The target is the SecDF P1 head subdomain domain-containing protein from Bacteroidales, and the sequence shown may be one domain of it.

Target sequence: MKLRPVIISILTIPLCGCSSHHKVAGWYPIASDTENTIIGESLVTIKDFEKVVLTTDTFTIDGKTVCQTLIQGKIKADRINDFADATEMMIGQRLGFVFNDSVIMAPQVNARIESGSFQIISPDTTLLRNIYNSINQEIKNN

Starting minibinder: MTIAEKLYEIIKGFSERNRKNGEKFIERADKKGYEELLIKALKYAEKGPEALIDFFDYMLLFLN

The two are predicted to dock like this:
């Protein structure tokens, strides 16, 4: 007997299980609590991104100048109005970028976003490179 | 002419929605004294009106 089919079936118990991740990376509504709770469906996901650029830029925030790596992105033309309408409905609420089920940033929406342009900012440059590579892989596969 | 005043002149030709977003950015940056953000907006404007519109959208997710 070369095979042990009963043991093989048992050994496929779902340790590699369907619970490994369940959210496509994208922009999600975030509760106003301190736990960054994701409270709804995505406004857009990386499948809706037309392009991203990983760049280094200088920003002044609260009188402090920093040189920071960031992602600049653009929504596909046919989803720009959906994103604009959703951000208009969310003025005063938080919109978070989610990657590997983690909320990377969750700024408050201050206006309708008209052009589908966004930034992803993090102090973790390795994380930003991983996000950038993941988005570009998705864009290349479409 | 202040940097804010220059930006207000530039955005006069924008659509109503993009002009309103520009006005909101300029007002908040000017009130908070973030002159370097106003300068950066002018640099985006040198690339063209679409680049400036993109810059406004970048900043309005972050600038309270």
């Amino acid at each position: 007997m070369k095979l042990r089919p009963v043991i093989i079936s048992i050994l496929t118990i779902p340790l590699c299980g369907c619970s490994s991740h369940h959210k496509v990376a994208g922009w999600y509504p975030i509760a106003s609590d301190t736990e960054n709770t994701i409270i709804g469906e995505s406004l857009v996901t990386i499948k809706d991104f037309e392009k991203v650029v990983l760049t280094t830029d200088t920003f002044t925030i609260d009188g402090k100048t920093v040189c920071q790596t960031l992602i600049q992105g653009k929504i596909k033309a046919d989803r720009i109005n959906d994103f604009a309408d959703a951000t208009e409905m969310m003025i005063g609420q938080r919109l978070g970028f989610v990657f590997n089920d983690s909320v990377i940033m969750a700024p408050q929406v201050n206006a309708r976003i008209e052009s589908g342009s966004f930034q992803i900012i993090s102090p973790d440059t390795t994380l930003l490179r991983n996000i950038y590579n993941s988005i570009n892989q998705e864009i290349k596969n479409n | 002419m202040t940097i804010a005043e220059k930006l207000y002149e530039i955005i006069k030709g924008f659509s109503e929605r993009n002009r309103k977003n520009g006005e909101k950015f300029i007002e908040r940056a000017d009130k908070k004294g973030y002159e370097e953000l106003l300068i950066k907006a002018l640099k985006y404007a040198e690339k063209g009106p679409e680049a400036l519109i993109d810059f406004f959208d970048y900043m309005l997710l972050f600038l309270n």

All structures and binding outcomes here are computational predictions, and none has been measured.

## Mutant 1

Problem: Is R28L+K40P+L61D likely to hurt the interaction with the target?

Solution: Yes, it is predicted to hurt. Neither this mutant nor the start docks reliably, so contacts cannot explain why. Binder helix 2 loses a charge, helix 3 gains a potentially helix-breaking proline, and helix 4 trades a hydrophobic side chain for an acid. The start remains the working design.

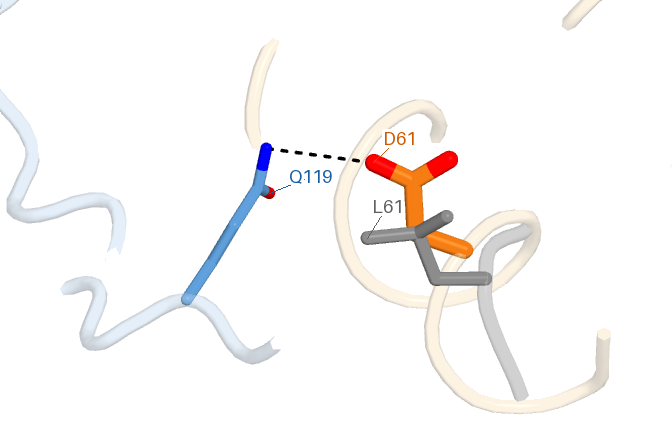
L61D near target Q119, with the old binder laid onto the new pose, the old side chain gray, the new one orange and target residues blue. Dashes in these pictures mark polar contacts in a single prediction; the text follows the consensus of the predictions, so the two can differ.

## Mutant 2

Problem: K40R+L61M+F62L and the working design bind about equally. True or false?

Solution: False; the mutant is predicted to bind worse and is dropped. The substitutions conserve a positive charge in helix 3 and hydrophobic character in helix 4. Without a dependable model of either complex, the cause stays open.

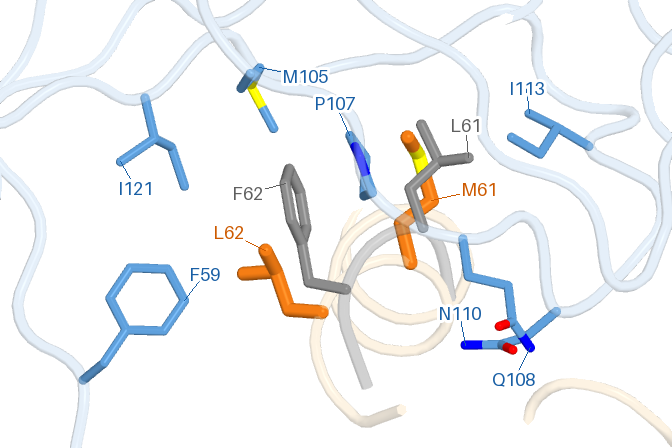
L61M+F62L with target F59, M105, P107, Q108, N110, I113 and I121.

## Mutant 3

Problem: Does R17E+Y44N+N64Q improve complementarity at the interface?

Solution: No, predicted binding worsens, and the start is kept. The mutant reverses a charge in helix 2, removes an aromatic ring from helix 3 and lengthens the terminal side chain. Its placement is too uncertain to reveal a cause.

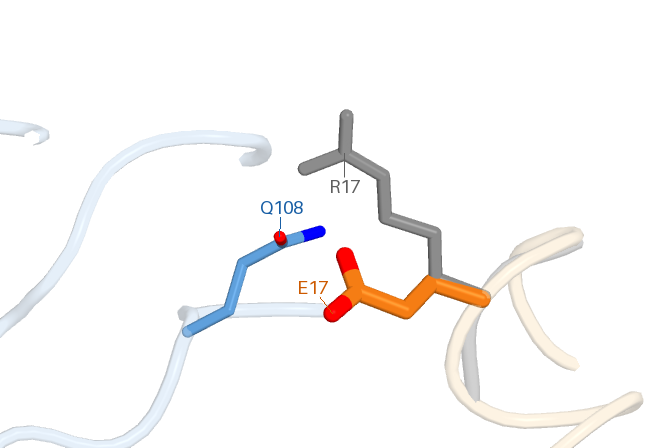
R17E near target Q108, with the old binder laid onto the new pose.

## Mutant 4

Problem: Is L60F+L61V+F62T an improvement or a regression?

Solution: A predicted regression, so it is set aside. Adjacent beta-branched residues, valine and threonine, might destabilize the end of helix 4, but there are no trustworthy contacts to interpret.

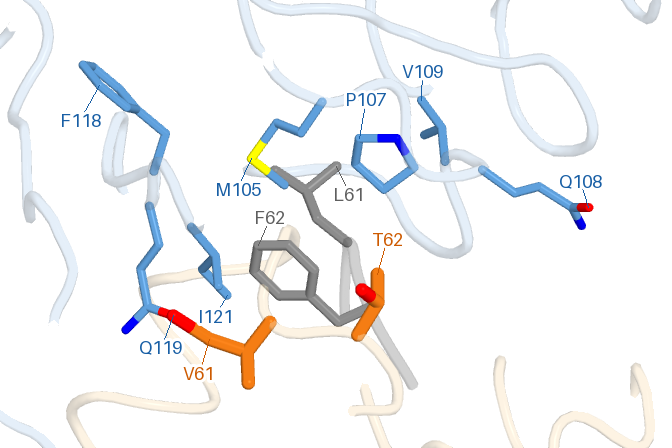
L61V+F62T with target M105, P107, Q108, V109, F118, Q119 and I121.

## Mutant 5

Problem: Would you expect T2S to hurt the interaction?

Solution: No, predicted binding stays about the same. This substitution in the binder's N-terminal loop removes a methyl group and keeps the hydroxyl. Docking remains uncertain, and the working design is unchanged.

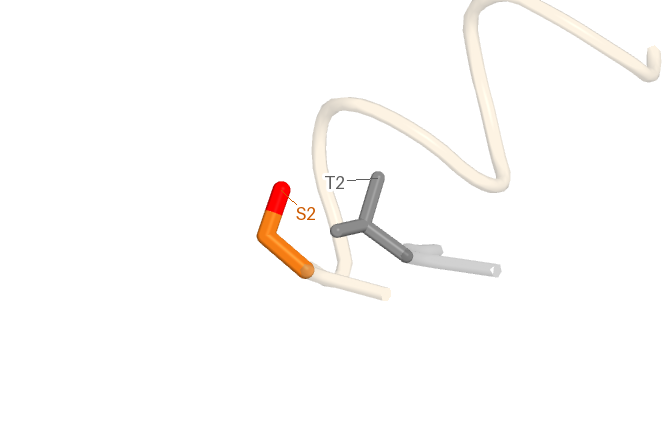
T2S, with no target residue close enough to be drawn.

## Mutant 6

Problem: R17Y+D54N+L60Q binds about as well as the working design. True or false?

Solution: False; computed binding is worse, and the mutant is dropped. Helices 2 and 4 each lose a charge, and a helix 4 leucine turns polar. Neither design settles convincingly on the target, leaving the decline unexplained.

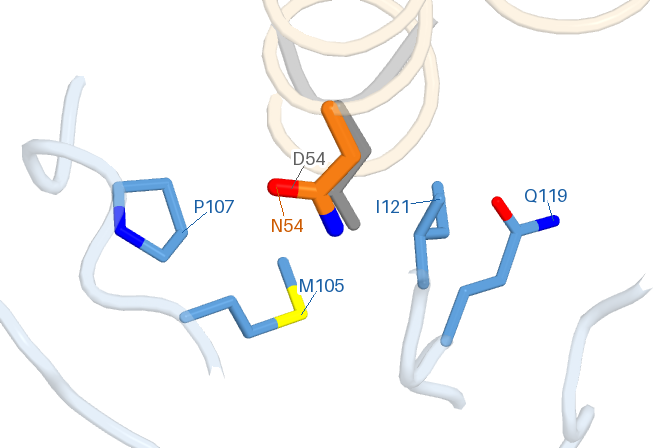
D54N near target M105, P107, Q119 and I121, with the old binder laid onto the new pose.

## Mutant 7

Problem: Does Y44N alone improve the fit to the target?

Solution: No, predicted binding worsens, so the tyrosine stays. This isolates one substitution from mutant 3 and suggests that the large aromatic side chain in helix 3 is useful. The uncertain models cannot say whether it serves the fold or the interface.

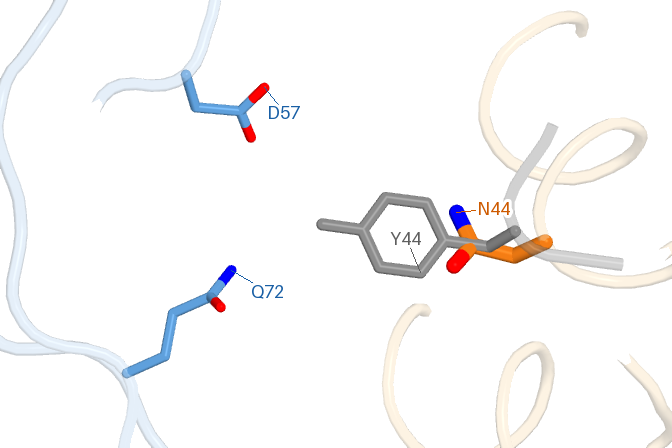
Y44N with target D57 and Q72.

## Mutant 8

Problem: In terms of binding, is F62Q an improvement or a regression?

Solution: A large predicted improvement. The binder now docks confidently, with Q62, at the end of helix 4, resting against target M105. Glutamine can pack through its methylene groups while offering a polar tip, which may suit this site better than a bulky ring. Leucine and threonine appear here only alongside other substitutions, so their own effects are unknown. The F62Q mutant becomes the working design.

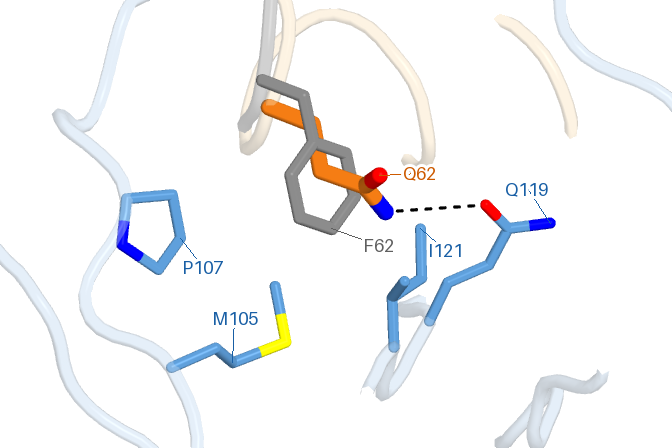
F62Q with target M105, P107, Q119 and I121.

## Mutant 9

Problem: Is L60D+L61K+L63N likely to weaken the interaction?

Solution: Yes, predicted binding is far worse. In the working design, binder L61 packs against a hydrophobic patch of target W27, L95, P107 and V109. Binder L60 lies against target A111, and the backbones of L60 and loop residue L63 hydrogen-bond to target N110. The mutant loses reliable docking and is discarded. Burying charges against nonpolar surfaces is probably costly, though no single substitution can be blamed.

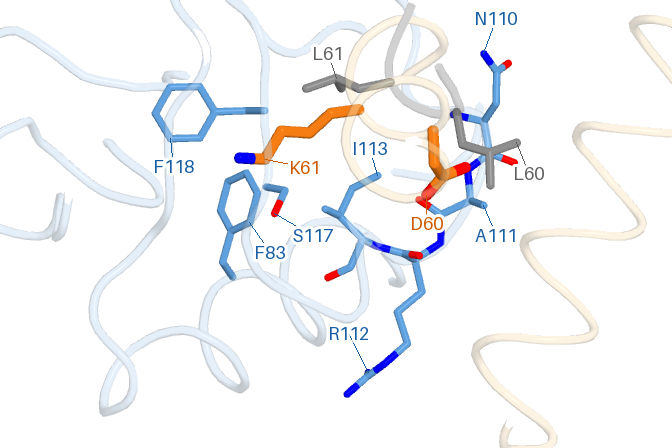
L60D+L61K laid onto the earlier design's pose, with target F83, N110, A111, R112, I113, S117 and F118.

## Mutant 10

Problem: R17K+N18H+M59Q and the working design bind about equally. True or false?

Solution: False; the mutant is predicted to bind far better. In helix 2, binder R17 packs against target E114 but sits near the like charge of target R112. K17 keeps the packing without that close approach, which may ease repulsion.

Binder H18 only grazes target E114 and S115, and binder Q59 in helix 4 only grazes target N110 and Q119, as their predecessors do. Elsewhere, binder Y44 gains a hydrogen bond to target D57. The credit cannot be divided among the three substitutions, and all join F62Q in the working design.

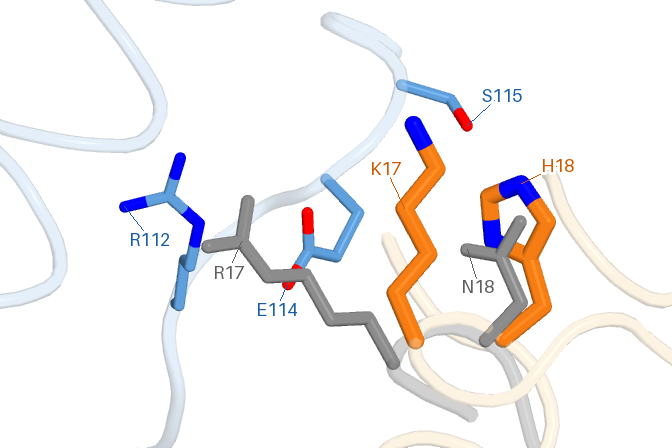
R17K+N18H with target R112, E114 and S115.

## Mutant 11

Problem: Does K40R+Y58D+L61R improve complementarity?

Solution: No, modelled binding worsens sharply. In the working design, binder K40 forms a salt bridge with target D57, hydrogen-bonds to the backbone of target T58 and touches target F59. Binder Y58 lies across target Q72, S117, F118 and Q119, while binder L61 occupies the hydrophobic patch.

The mutant has no dependable placement and is dropped. A charge at binder position 61 is again a suspect, as is an acid at 58 that could repel target D57, but neither is tested alone.

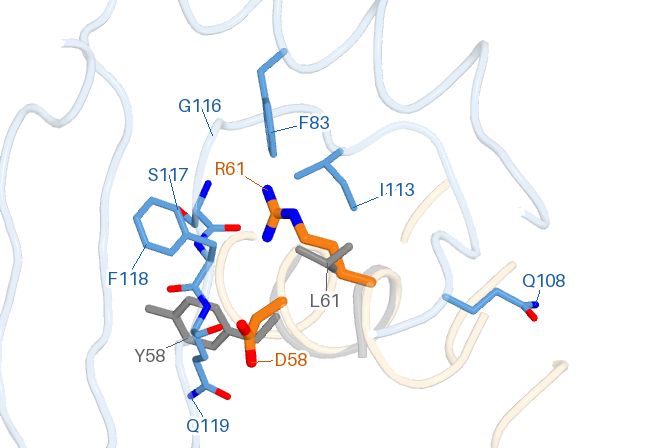
Y58D+L61R laid onto the earlier design's pose, with target F83, Q108, I113, G116, S117, F118 and Q119.

## Mutant 12

Problem: Is Y58R an improvement or a regression over the working design?

Solution: A predicted improvement. From helix 4, arginine keeps the tyrosine's packing against target Q72, S117, F118 and Q119. It adds a salt bridge with target D57, and its backbone hydrogen-bonds to target Q119. Its long stem probably stands in for the ring while its positive tip reaches the acid.

Binder loop residue Y34 also gains packing against target T60, G63 and T65. In exchange, binder K40 loses its hydrogen bond to the target T58 backbone, and binder D57 loses packing against target S115 and a hydrogen bond to the target G116 backbone. Y58R is carried forward.

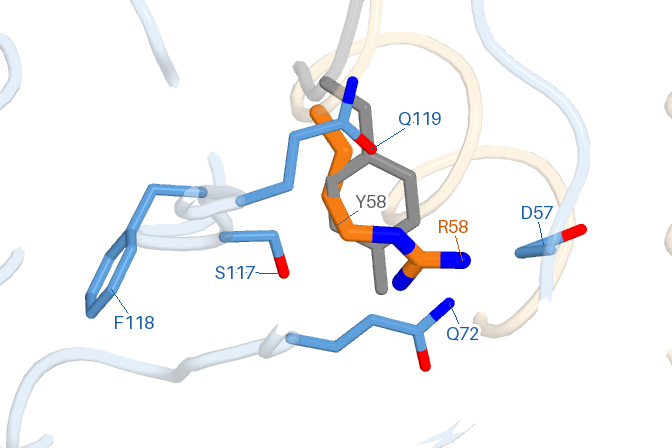
Y58R with target D57, Q72, S117, F118 and Q119.

## Mutant 13

Problem: Could you say whether Q62K is likely to hurt the interaction?

Solution: Yes, it is expected to hurt. Binder Q62 now hydrogen-bonds to target Q119 and the target T60 backbone, and packs against target P107. Lysine trades all of this for contact with target I121. Binder Y34 also loses its packing, although binder E36 comes against target T60. An amide both donates and accepts hydrogen bonds, whereas lysine's tip only donates, which may explain the preference. Q62 stays.

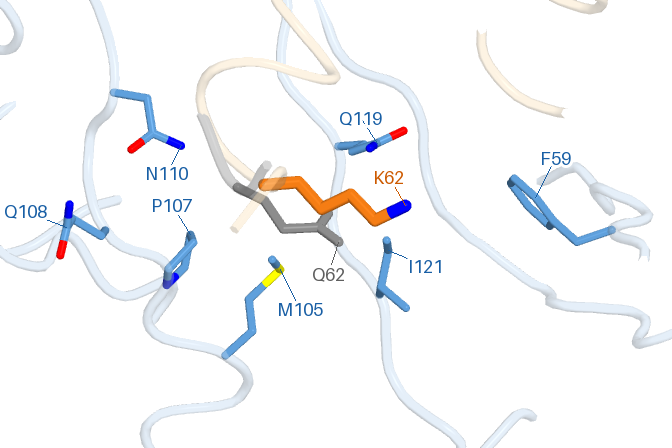
Q62K with target F59, M105, P107, Q108, N110, Q119 and I121.

## Mutant 14

Problem: Y44M+F55Y+N64S leaves binding about the same. True or false?

Solution: False; predicted binding is worse, and the mutant is not kept. Methionine at binder position 44 loses the tyrosine's hydrogen bond and packing with target D57. Binder F55 brushes target D57 and T58, whereas Y55 makes no consistent contact. Binder N64 brushes target T60 and N110, and S64 only the latter.

Binder Y34 loses its packing, while binder K24 gains a hydrogen bond to the target N110 backbone and binder E36 meets target F59 and T60. A cost for losing Y44 would agree with mutant 7, but it is not isolated here.

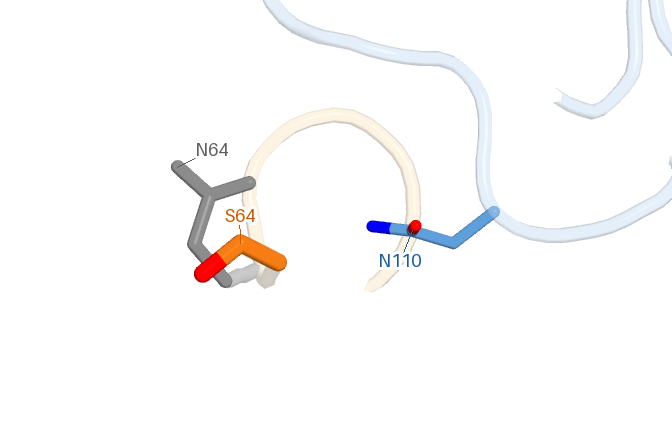
N64S beside target N110.

## Mutant 15

Problem: Does F55L make the interface more complementary?

Solution: No, computed binding is far worse. Binder F55 in helix 4 only skims target D57 and T58, and leucine's loss of those contacts hardly explains so large a drop. Elsewhere, binder Y34 leaves target G63 and T65, and binder L37 leaves target T58. Binder K24 gains a hydrogen bond to the target N110 backbone, and binder E36 meets target T60. These scattered changes suggest that the ring helps position the binder's helices. F55 is retained.

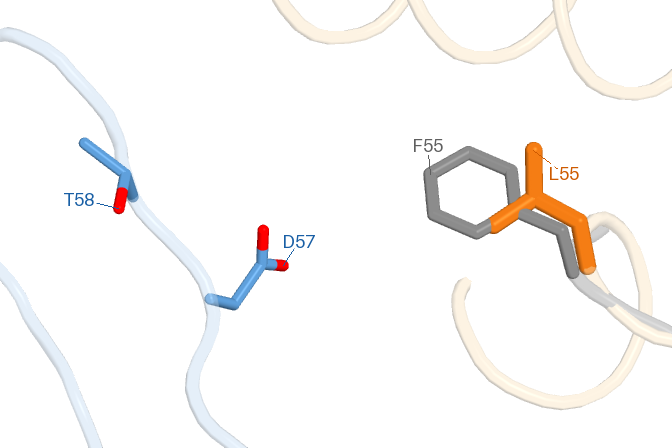
F55L with target D57 and T58.

## Mutant 16

Problem: Is D57N in the binder an improvement or a regression?

Solution: A large predicted regression. Binder D57 in helix 4 packs against target I113 and hydrogen-bonds to the backbones of target E114 and S115, as well as the S115 side chain. With asparagine, docking becomes unreliable. Although similar in size, asparagine lacks the charge and replaces an accepting oxygen with a donor, probably a poor match for this target loop. The aspartate stays.

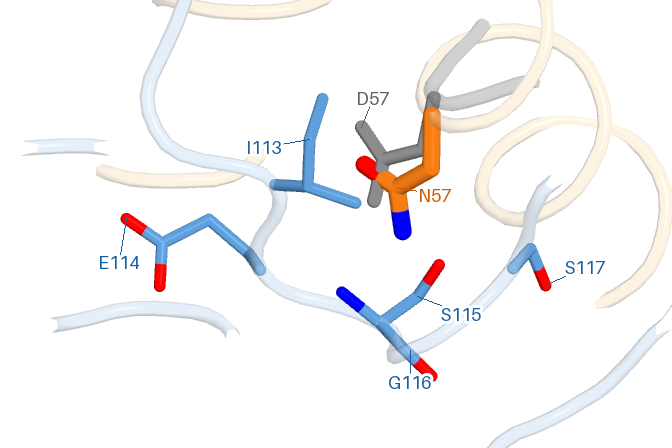
Binder D57N laid onto the earlier design's pose, with target I113, E114, S115, G116 and S117.

## What the predictions favor

The best design overall is mutant 12, which carries R17K+N18H+Y58R+M59Q+F62Q and is predicted to bind far better than the start.

Final sequence: MTIAEKLYEIIKGFSEKHRKNGEKFIERADKKGYEELLIKALKYAEKGPEALIDFFDRQLLQLN

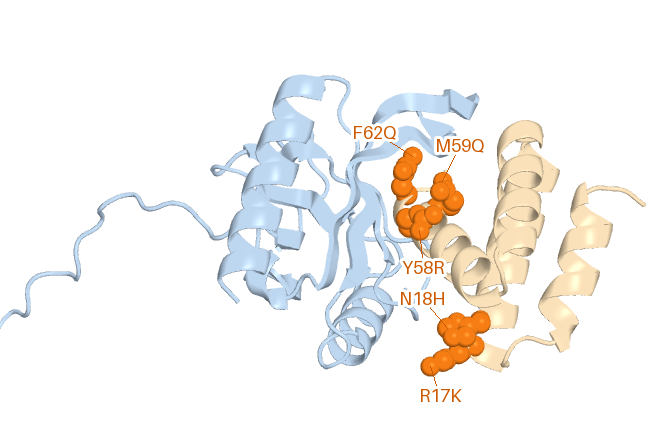
The whole final complex, with the target pale blue, the binder pale orange and side chains that differ from the start as orange spheres.

Binder helix 4 carries most of the modelled interface. Single substitutions favor aspartate at 57 for the target's E114–S115 loop, arginine at 58 for packing and a salt bridge with target D57, and glutamine at 62 for hydrogen bonds to target T60 and Q119. They also favor phenylalanine at 55, perhaps as structural support, and tyrosine at 44 in helix 3, which hydrogen-bonds to target D57.

Combined substitutions give less direct support for leucines at binder positions 60 and 61. In the final model, L60 meets target A111, and L61 meets target W27, I113 and F118. Binder K17, H18 and Q59 are favored as a group, with Q59 now hydrogen-bonding to target Q119. Salt bridges from binder K40 to target D57 and from binder D54 to target K74 add to the interface, though neither is tested alone.

The predictions argue against charges at binder positions 60 and 61, lysine at 62, and possibly crowding target R112 with positive charge. They also warn against seemingly mild substitutions such as F55L and D57N, each of which sharply weakens predicted binding.